The target is a ThiS family protein from unclassified Deltaproteobacteria.

Target sequence: MAEVNIQGIFGNRFLREKFILNLKEGVSIKEVFSKIDSHLKIKFFKKNLKGLSGGIVILVNGQPVRSPSESDISIKDDDQISILRVIAGG

Starting antibody Fv, numbered sequentially along each chain: VH: EVQLVESGGGLVQPGGSLRLSCAASGLTISLYFMRWVRQAPGKGLEWVSLITLSGRTSYADSVKGRFIISRHNSKNILYLQMNSLRAEDTAVYFCARSYMANSLDVWGQGTAVTVSA VL: DIQLTQSPSFLSASVGDRVTITCRASQGIFIALAWYQQKPGRAPKLLIYAASILQSGVPSRFSGSGSGTVFTLTISSLQPEDFATYYCQQGYSYLLTFGQGTKLEIK

This is the structural model for those sequences.
């Protein structure tokens, strides 16, 4: 199982969400974003795959994914995914 | 209300063993990365152990081979089995829930372990 | 082994003061840094995660900033309940490490 945590304003919604992905094999970040959109019944993350702008940060196991659409990262069992809105104020 | 409560601390001689428990309410521990963190008297915080969603475990070098983290899912209890205890293991032991960016957002109040002859 | 060094280790301040505590990492950790408050005989309390995001229920006088290797925790107007020890913690790896702590005392 992989853990997904989402915090911040995405589109016009504030999200504070946690859910678990049951994975038997590795999946791409693109597939994870599709699962997030399905779970939340929105069309945001898949549309913004090329580059999440406006201070959106993706961490996999504490480490950043800068270009989700071009990433070779395979999300696996025991991965922790954090999706954050970080406002540059400091 | 999310709560973690540690128990099982006490006085033990060097070379002895002790099992700590962390009872959880308001959360299902098998759905979170759970950790043990300790604090020696008058000292800072030291990470001890991790158990993942699938049950894989990791340990600080100072306890590897002596401590075993585990859980009982239906009882919703996290454990730390401490073997071959040493004086430097004397500390308050906290269980904690992992959150975003490997932060620790829920902590128990701790249970004290004293290793003394 | 990611080492965190806090400065200062000890700080004396008055109610109403603006206080800044610095945490330096031995390598880049991006924004994977948390700040905790701990009062004597009590468990640590999460204040800030991901370098700058305020934990729910934490007063807005607390703020965090930084990325990479240098991070700060700021208390904009010190209150009597803020006298405590403060710790930073990196989460860049599963092998968590903490700073040595900063003890904040009333002047």

Every structure and every effect on binding described here is a computational prediction, and none has been measured.

In the first trial we modify the binder through VL F30V+Y49L, and its predicted affinity falls. In CDR-L1, F30 lies across target V57, L59 and P64, whereas valine reaches only P64. In the framework, VL Y49 grazes target Q7 and L84, and leucine keeps just the touch on L84. VH Y99 gains a hydrogen bond to target Q7. Lost hydrophobic cover is a plausible cause, though we cannot separate the two substitutions. The starting design remains our reference, the best so far.

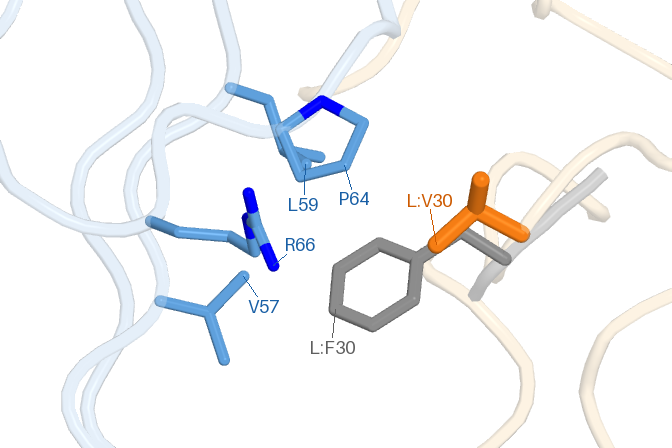
VL F30V beside target V57, L59, P64 and R66, with the old side chain in gray, the new one in orange and target residues in blue. Throughout, dashed lines are the polar contacts of just the one model drawn; only those that persist from model to model count as bonds in the text.

Next, VH Y99G: no change in predicted binding. This CDR-H3 tyrosine only brushes target N5, Q7, R16 and Q80, and glycine makes no lasting contact. A large ring can apparently sit at the interface and contribute little. We keep the reference.

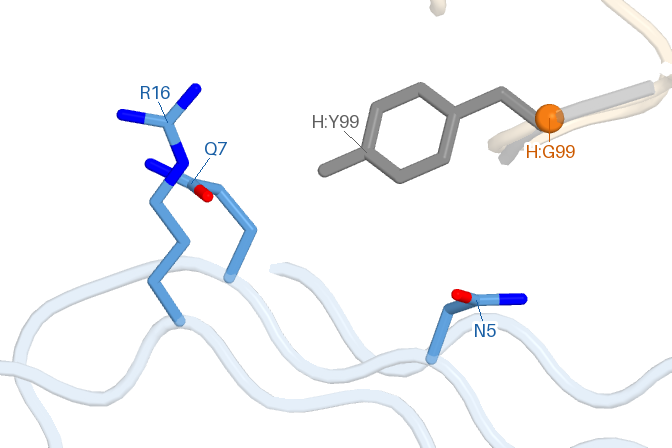
VH Y99G with target N5, Q7 and R16.

Now we model VH N102S, and it appears to leave binding unaffected. The asparagine, also in CDR-H3, skims target N61, G62 and Q80. Serine skims only Q80, while VH L53 picks up target I20. Neither small polar residue engages this surface firmly, and the reference stands.

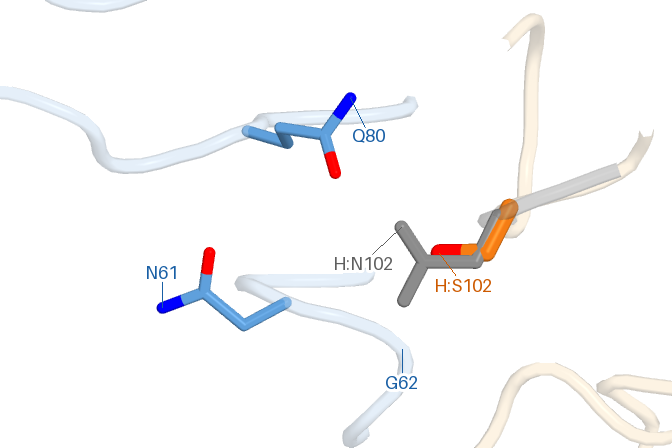
VH N102S with target N61, G62 and Q80.

With VL A32V, the predicted affinity rises. Alanine in CDR-L1 hardly reaches target G62, but valine rests against target L59, and VL Y92 adds a hydrogen bond to target Q63. The extra methyl groups probably fill space on the hydrophobic patch that VL F30 already covers. This becomes the reference.

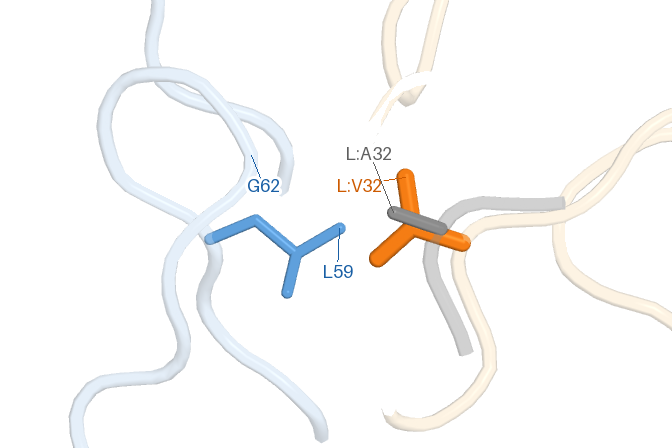
VL A32V with target L59 and G62.

The call for VH F33R is affinity-neutral in the prediction. The CDR-H1 phenylalanine lies against target E3, D78 and Q80. Arginine stays against Q80 and hydrogen-bonds to the D78 backbone. Elsewhere, VH Y99 gains a backbone hydrogen bond to Q80, and VH L53 loses E3. Polar contacts seem to make up for lost packing, so we leave this one behind.

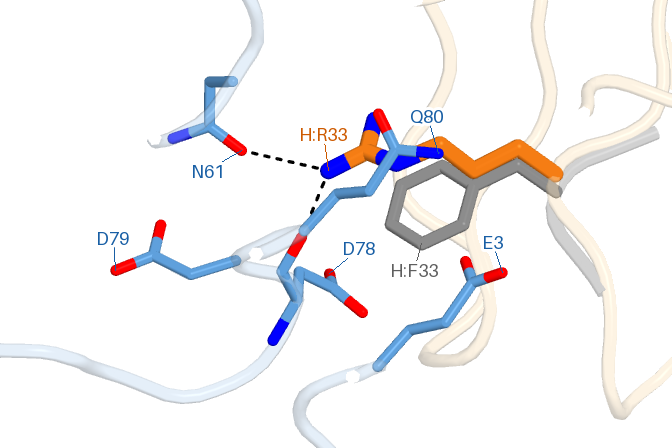
VH F33R with target E3, N61, D78, D79 and Q80.

VH Y32E leaves us with an equally good binder, as modeled. The CDR-H1 tyrosine leans on target K18, and glutamate forms a salt bridge with it. But the new charge is also close to target E3, and VH R97 now sits near K18, so like charges meet. VH L31 loses its backbone hydrogen bond to K18, and VH L53 loses E3. Gains and costs probably cancel, and the reference stays.

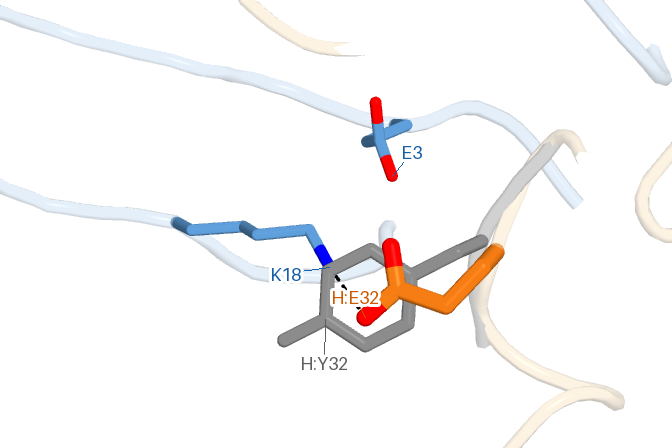
VH Y32E with target E3 and K18.

We then alter the binder through VH L53D, and its computed affinity drops. This CDR-H2 leucine nestles against target M1 and E3, with its backbone hydrogen-bonded to target D78. Aspartate holds none of these contacts, and the antibody docks differently. A likely reason is that we have removed nonpolar surface and put a negative charge beside acidic residues. We discard it.

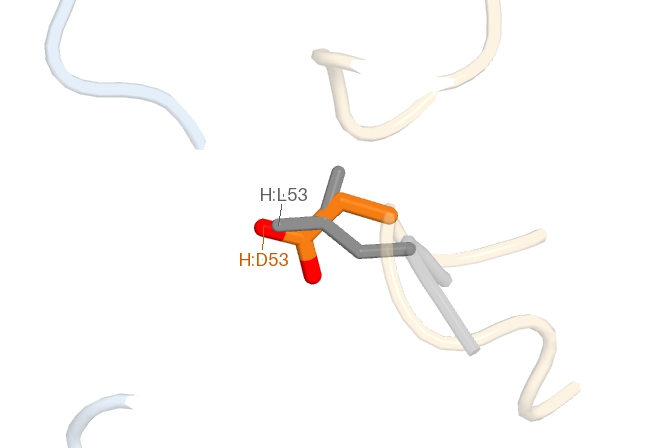
VH L53D, with the old binder laid onto the new pose and no target residue close enough to draw.

VH S54P: a far worse binder, by prediction. The serine, next along CDR-H2, hydrogen-bonds to target D78 through both backbone and side chain. Proline has neither an amide hydrogen nor a hydroxyl, and loses touch with the target. The pose shifts, VH T52 loses its hydrogen bond to D78, VH F33 comes away from D78, and VH M100 from target I6. This suggests that the grip on D78 anchors the wider interface. The reference is unchanged.

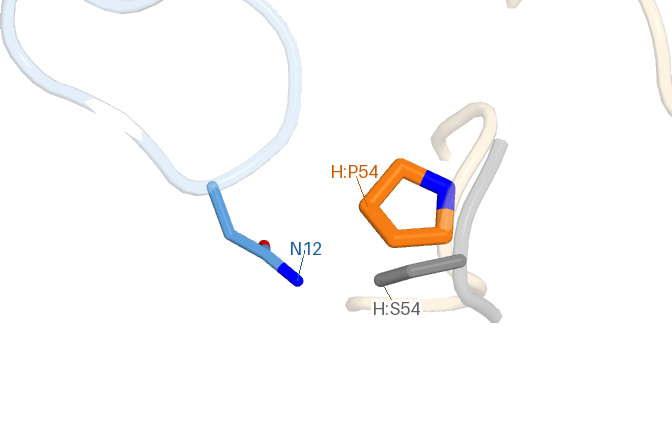
VH S54P with target N12, the old binder laid onto the new pose.

What we model next is VH S54V+M100Y, and it appears to impair binding. Valine also lacks the hydroxyl and gives up D78. In CDR-H3, M100 stretches across target N5, I6, Q7, S82 and L84. Tyrosine ends up, in a different pose, against target I56, V57, I58 and S67, hydrogen-bonding to the backbone of I58 and V65. Either substitution could drive the move, and we keep neither.

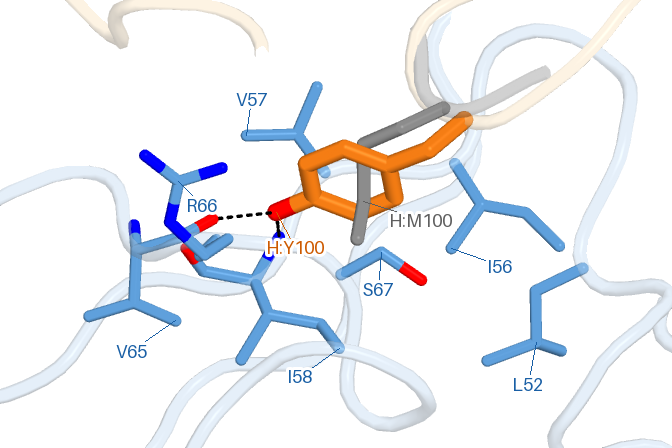
VH M100Y with target L52, I56, V57, I58, V65, R66 and S67, the old binder laid onto the new pose.

With VL Y94R, the expected affinity goes up. This CDR-L3 tyrosine contacts target N61 and D78 in the starting design, but has no stable contact in the current reference. Neither does arginine in this model, and VH M100 loses target I6. The contacts do not explain the gain, although a positive charge might suit the target's acidic loop at D77 to D79. We carry R94 into the new reference.

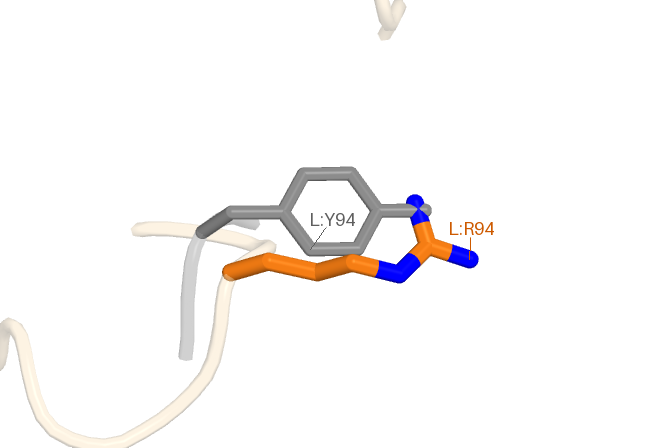
VL Y94R, with no target residue close enough to draw.

For VH Y32S, the computed verdict is affinity-neutral. Where tyrosine presses on target K18, serine only grazes K18 and E3, while VH L31 gains contact with target M1. The ring seems dispensable, but we have no reason to change the reference.

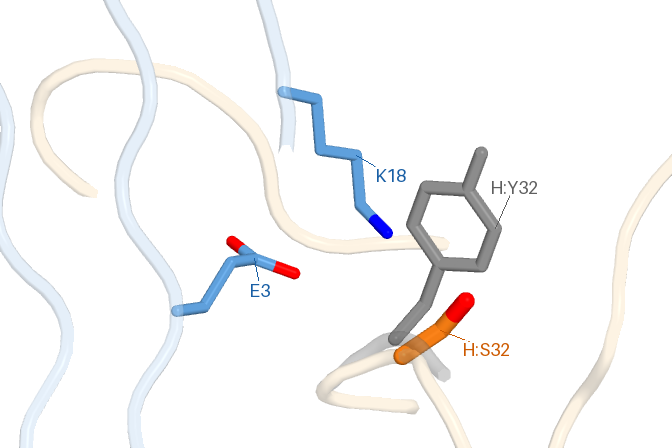
VH Y32S with target E3 and K18.

VH S30I leaves predicted binding as it was. Neither residue at this CDR-H1 position stays in contact with the target. Elsewhere, VH M100 regains target I6, VH N102 hydrogen-bonds to target Q80, and VL R94 to target N61. These additions bring no clear benefit, and the reference stays.

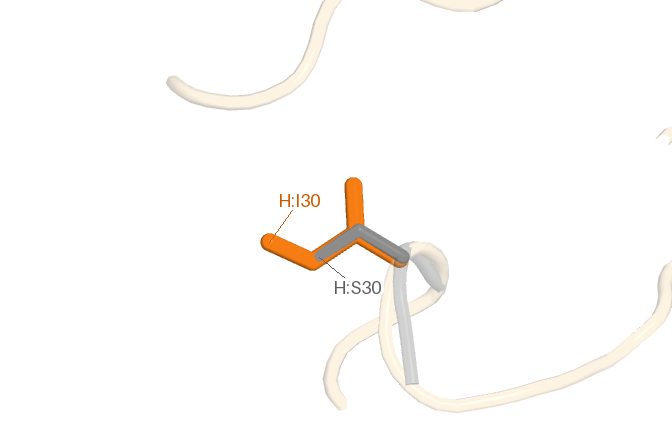
VH S30I, with no target residue close enough to draw.

We modify the neighboring position through VH L31A, and modeled affinity holds steady. Leucine and alanine make the same backbone hydrogen bond to target K18, which presumably is why the side chain can shrink without cost. We keep the leucine.

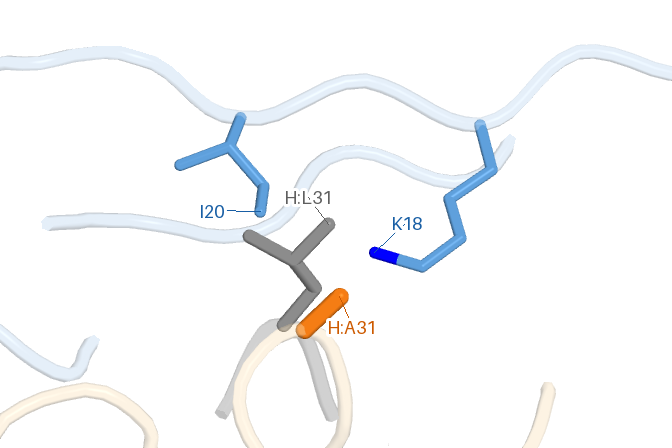
VH L31A with target K18 and I20.

VH S30N: no predicted change in binding. Asparagine, like serine and isoleucine, finds no regular partner on the target. The position seems to lie outside the interface, and the reference stands.

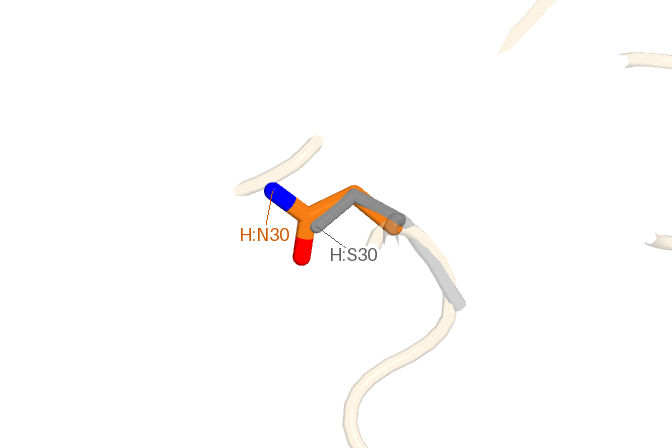
VH S30N, with no target residue close enough to draw.

Here we model VH Y32N, which appears to make no difference to binding. A hydrogen bond to target K18 replaces the tyrosine's packing, while VH M100 gains target I6 and VH L53 loses target E3. Glutamate, serine and asparagine have now all matched tyrosine, which we retain.

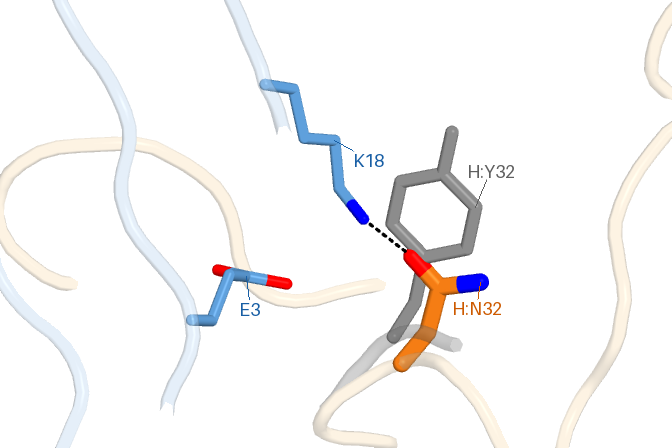
VH Y32N with target E3 and K18.

With VL F30T, predicted affinity falls. Threonine keeps target P64 but lets go of V57 and L59, just as valine did. VH A101 also loses its backbone hydrogen bond to target S82, although VH M100 regains target I6 and VL R94 bonds to target N61. This time position 30 changes alone, strengthening the inference that the patch needs the reach of a large hydrophobic side chain. F30 stays.

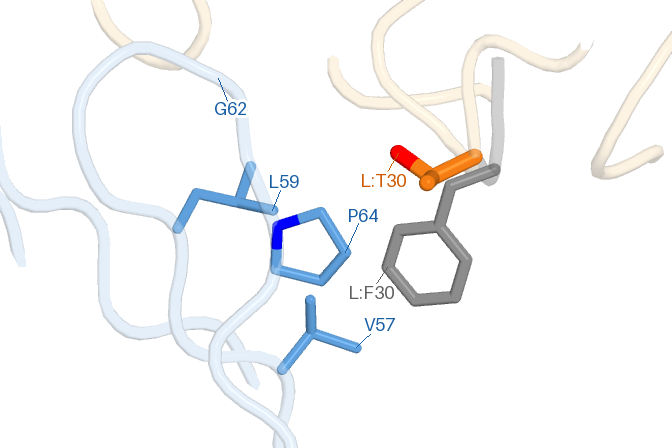
VL F30T with target V57, L59, G62 and P64.

The prediction for VH N102L+S103T is affinity-enhancing. Where asparagine only skims the surface, leucine settles against target N61 and Q80. Position 103 has no sustained contact as either serine or threonine. Around them, VH S98 gains a hydrogen bond to Q80, VH M100 regains target I6 and VL Y92 reaches target P64, while VL I53 loses target L84. Even polar side chains offer carbon surface to pack against, so leucine is a plausible contributor, but threonine may help by shaping CDR-H3. Both enter the reference.

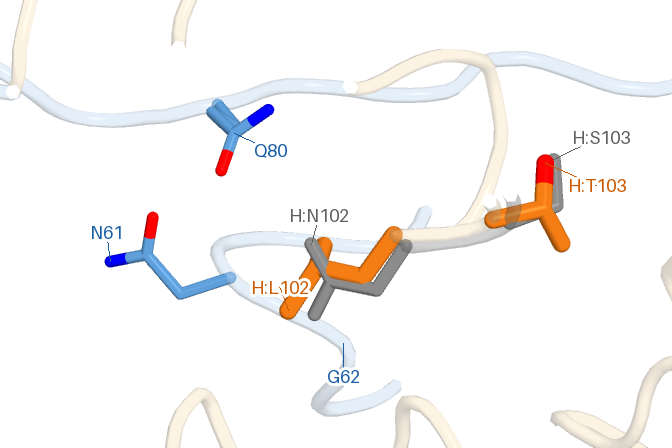
VH N102L+S103T with target N61, G62 and Q80.

VH S98T leaves us with a weaker predicted binder. The CDR-H3 serine hydrogen-bonds to target Q80, whereas threonine merely brushes it, and VL Y92 loses target P64. Threonine still has a hydroxyl, so its added methyl probably disturbs the geometry of the bond. We keep the serine.

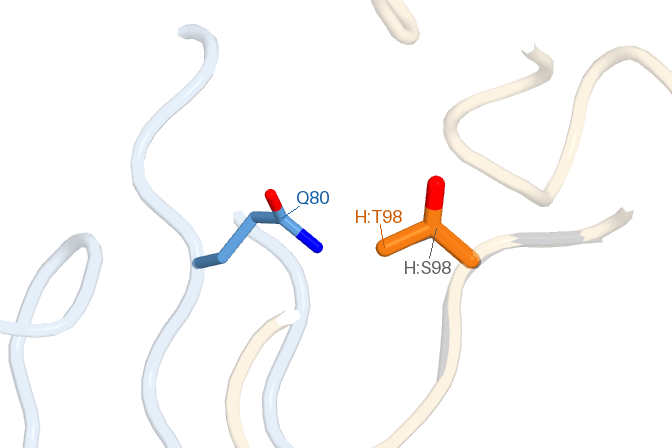
VH S98T with target Q80.

The best design overall therefore carries VL A32V+Y94R and VH N102L+S103T. It is predicted to bind far better than the starting antibody, and its interface is modeled with confidence.

Final sequence: VH: EVQLVESGGGLVQPGGSLRLSCAASGLTISLYFMRWVRQAPGKGLEWVSLITLSGRTSYADSVKGRFIISRHNSKNILYLQMNSLRAEDTAVYFCARSYMALTLDVWGQGTAVTVSA VL: DIQLTQSPSFLSASVGDRVTITCRASQGIFIVLAWYQQKPGRAPKLLIYAASILQSGVPSRFSGSGSGTVFTLTISSLQPEDFATYYCQQGYSRLLTFGQGTKLEIK

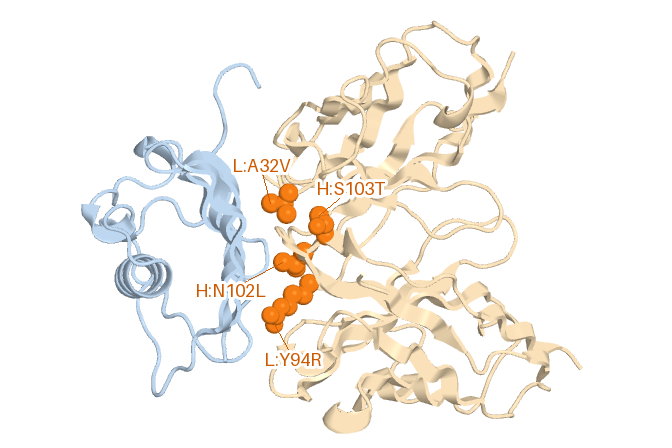
The whole final complex, with the target in pale blue, the binder in pale orange and the side chains that differ from the start as orange spheres.

So what does this target want from a binder? The predictions favor, first, a hydrogen-bonding cradle for target D78, built from VH T52, S54 and the L53 backbone, with a salt bridge from VH R56. Position 54 appears to need a small donor, and position 53 a nonpolar side chain, which in the final model lies against target M1 and I20.

Second, they favor hydrophobic cover over target V57, L59 and P64, with a large ring at VL 30, isoleucine at VL 31 and valine at VL 32. Alongside, VL Y92 holds target Q63 and P64. Arginine is preferred to tyrosine at VL 94, where it ends up hydrogen-bonded to target N61 and the D78 backbone, though the reason for its benefit is uncertain.

Third, they favor a close-fitting CDR-H3. VH M100 spans the target strands carrying N5 to Q7 and S82 to L84, the VH A101 backbone bonds to S82, and VH S98 bonds to Q80. VH L102, tested only together with T103, rests on N61 and Q80.

VH positions 30 to 33 and 99 tolerate the substitutions tried, and adding a charge at 32 or 33 brings no predicted gain. What the predictions advise against is a negative charge at VH 53, proline or probably any loss of the hydroxyl at VH 54, a short side chain at VL 30, and branching at VH 98.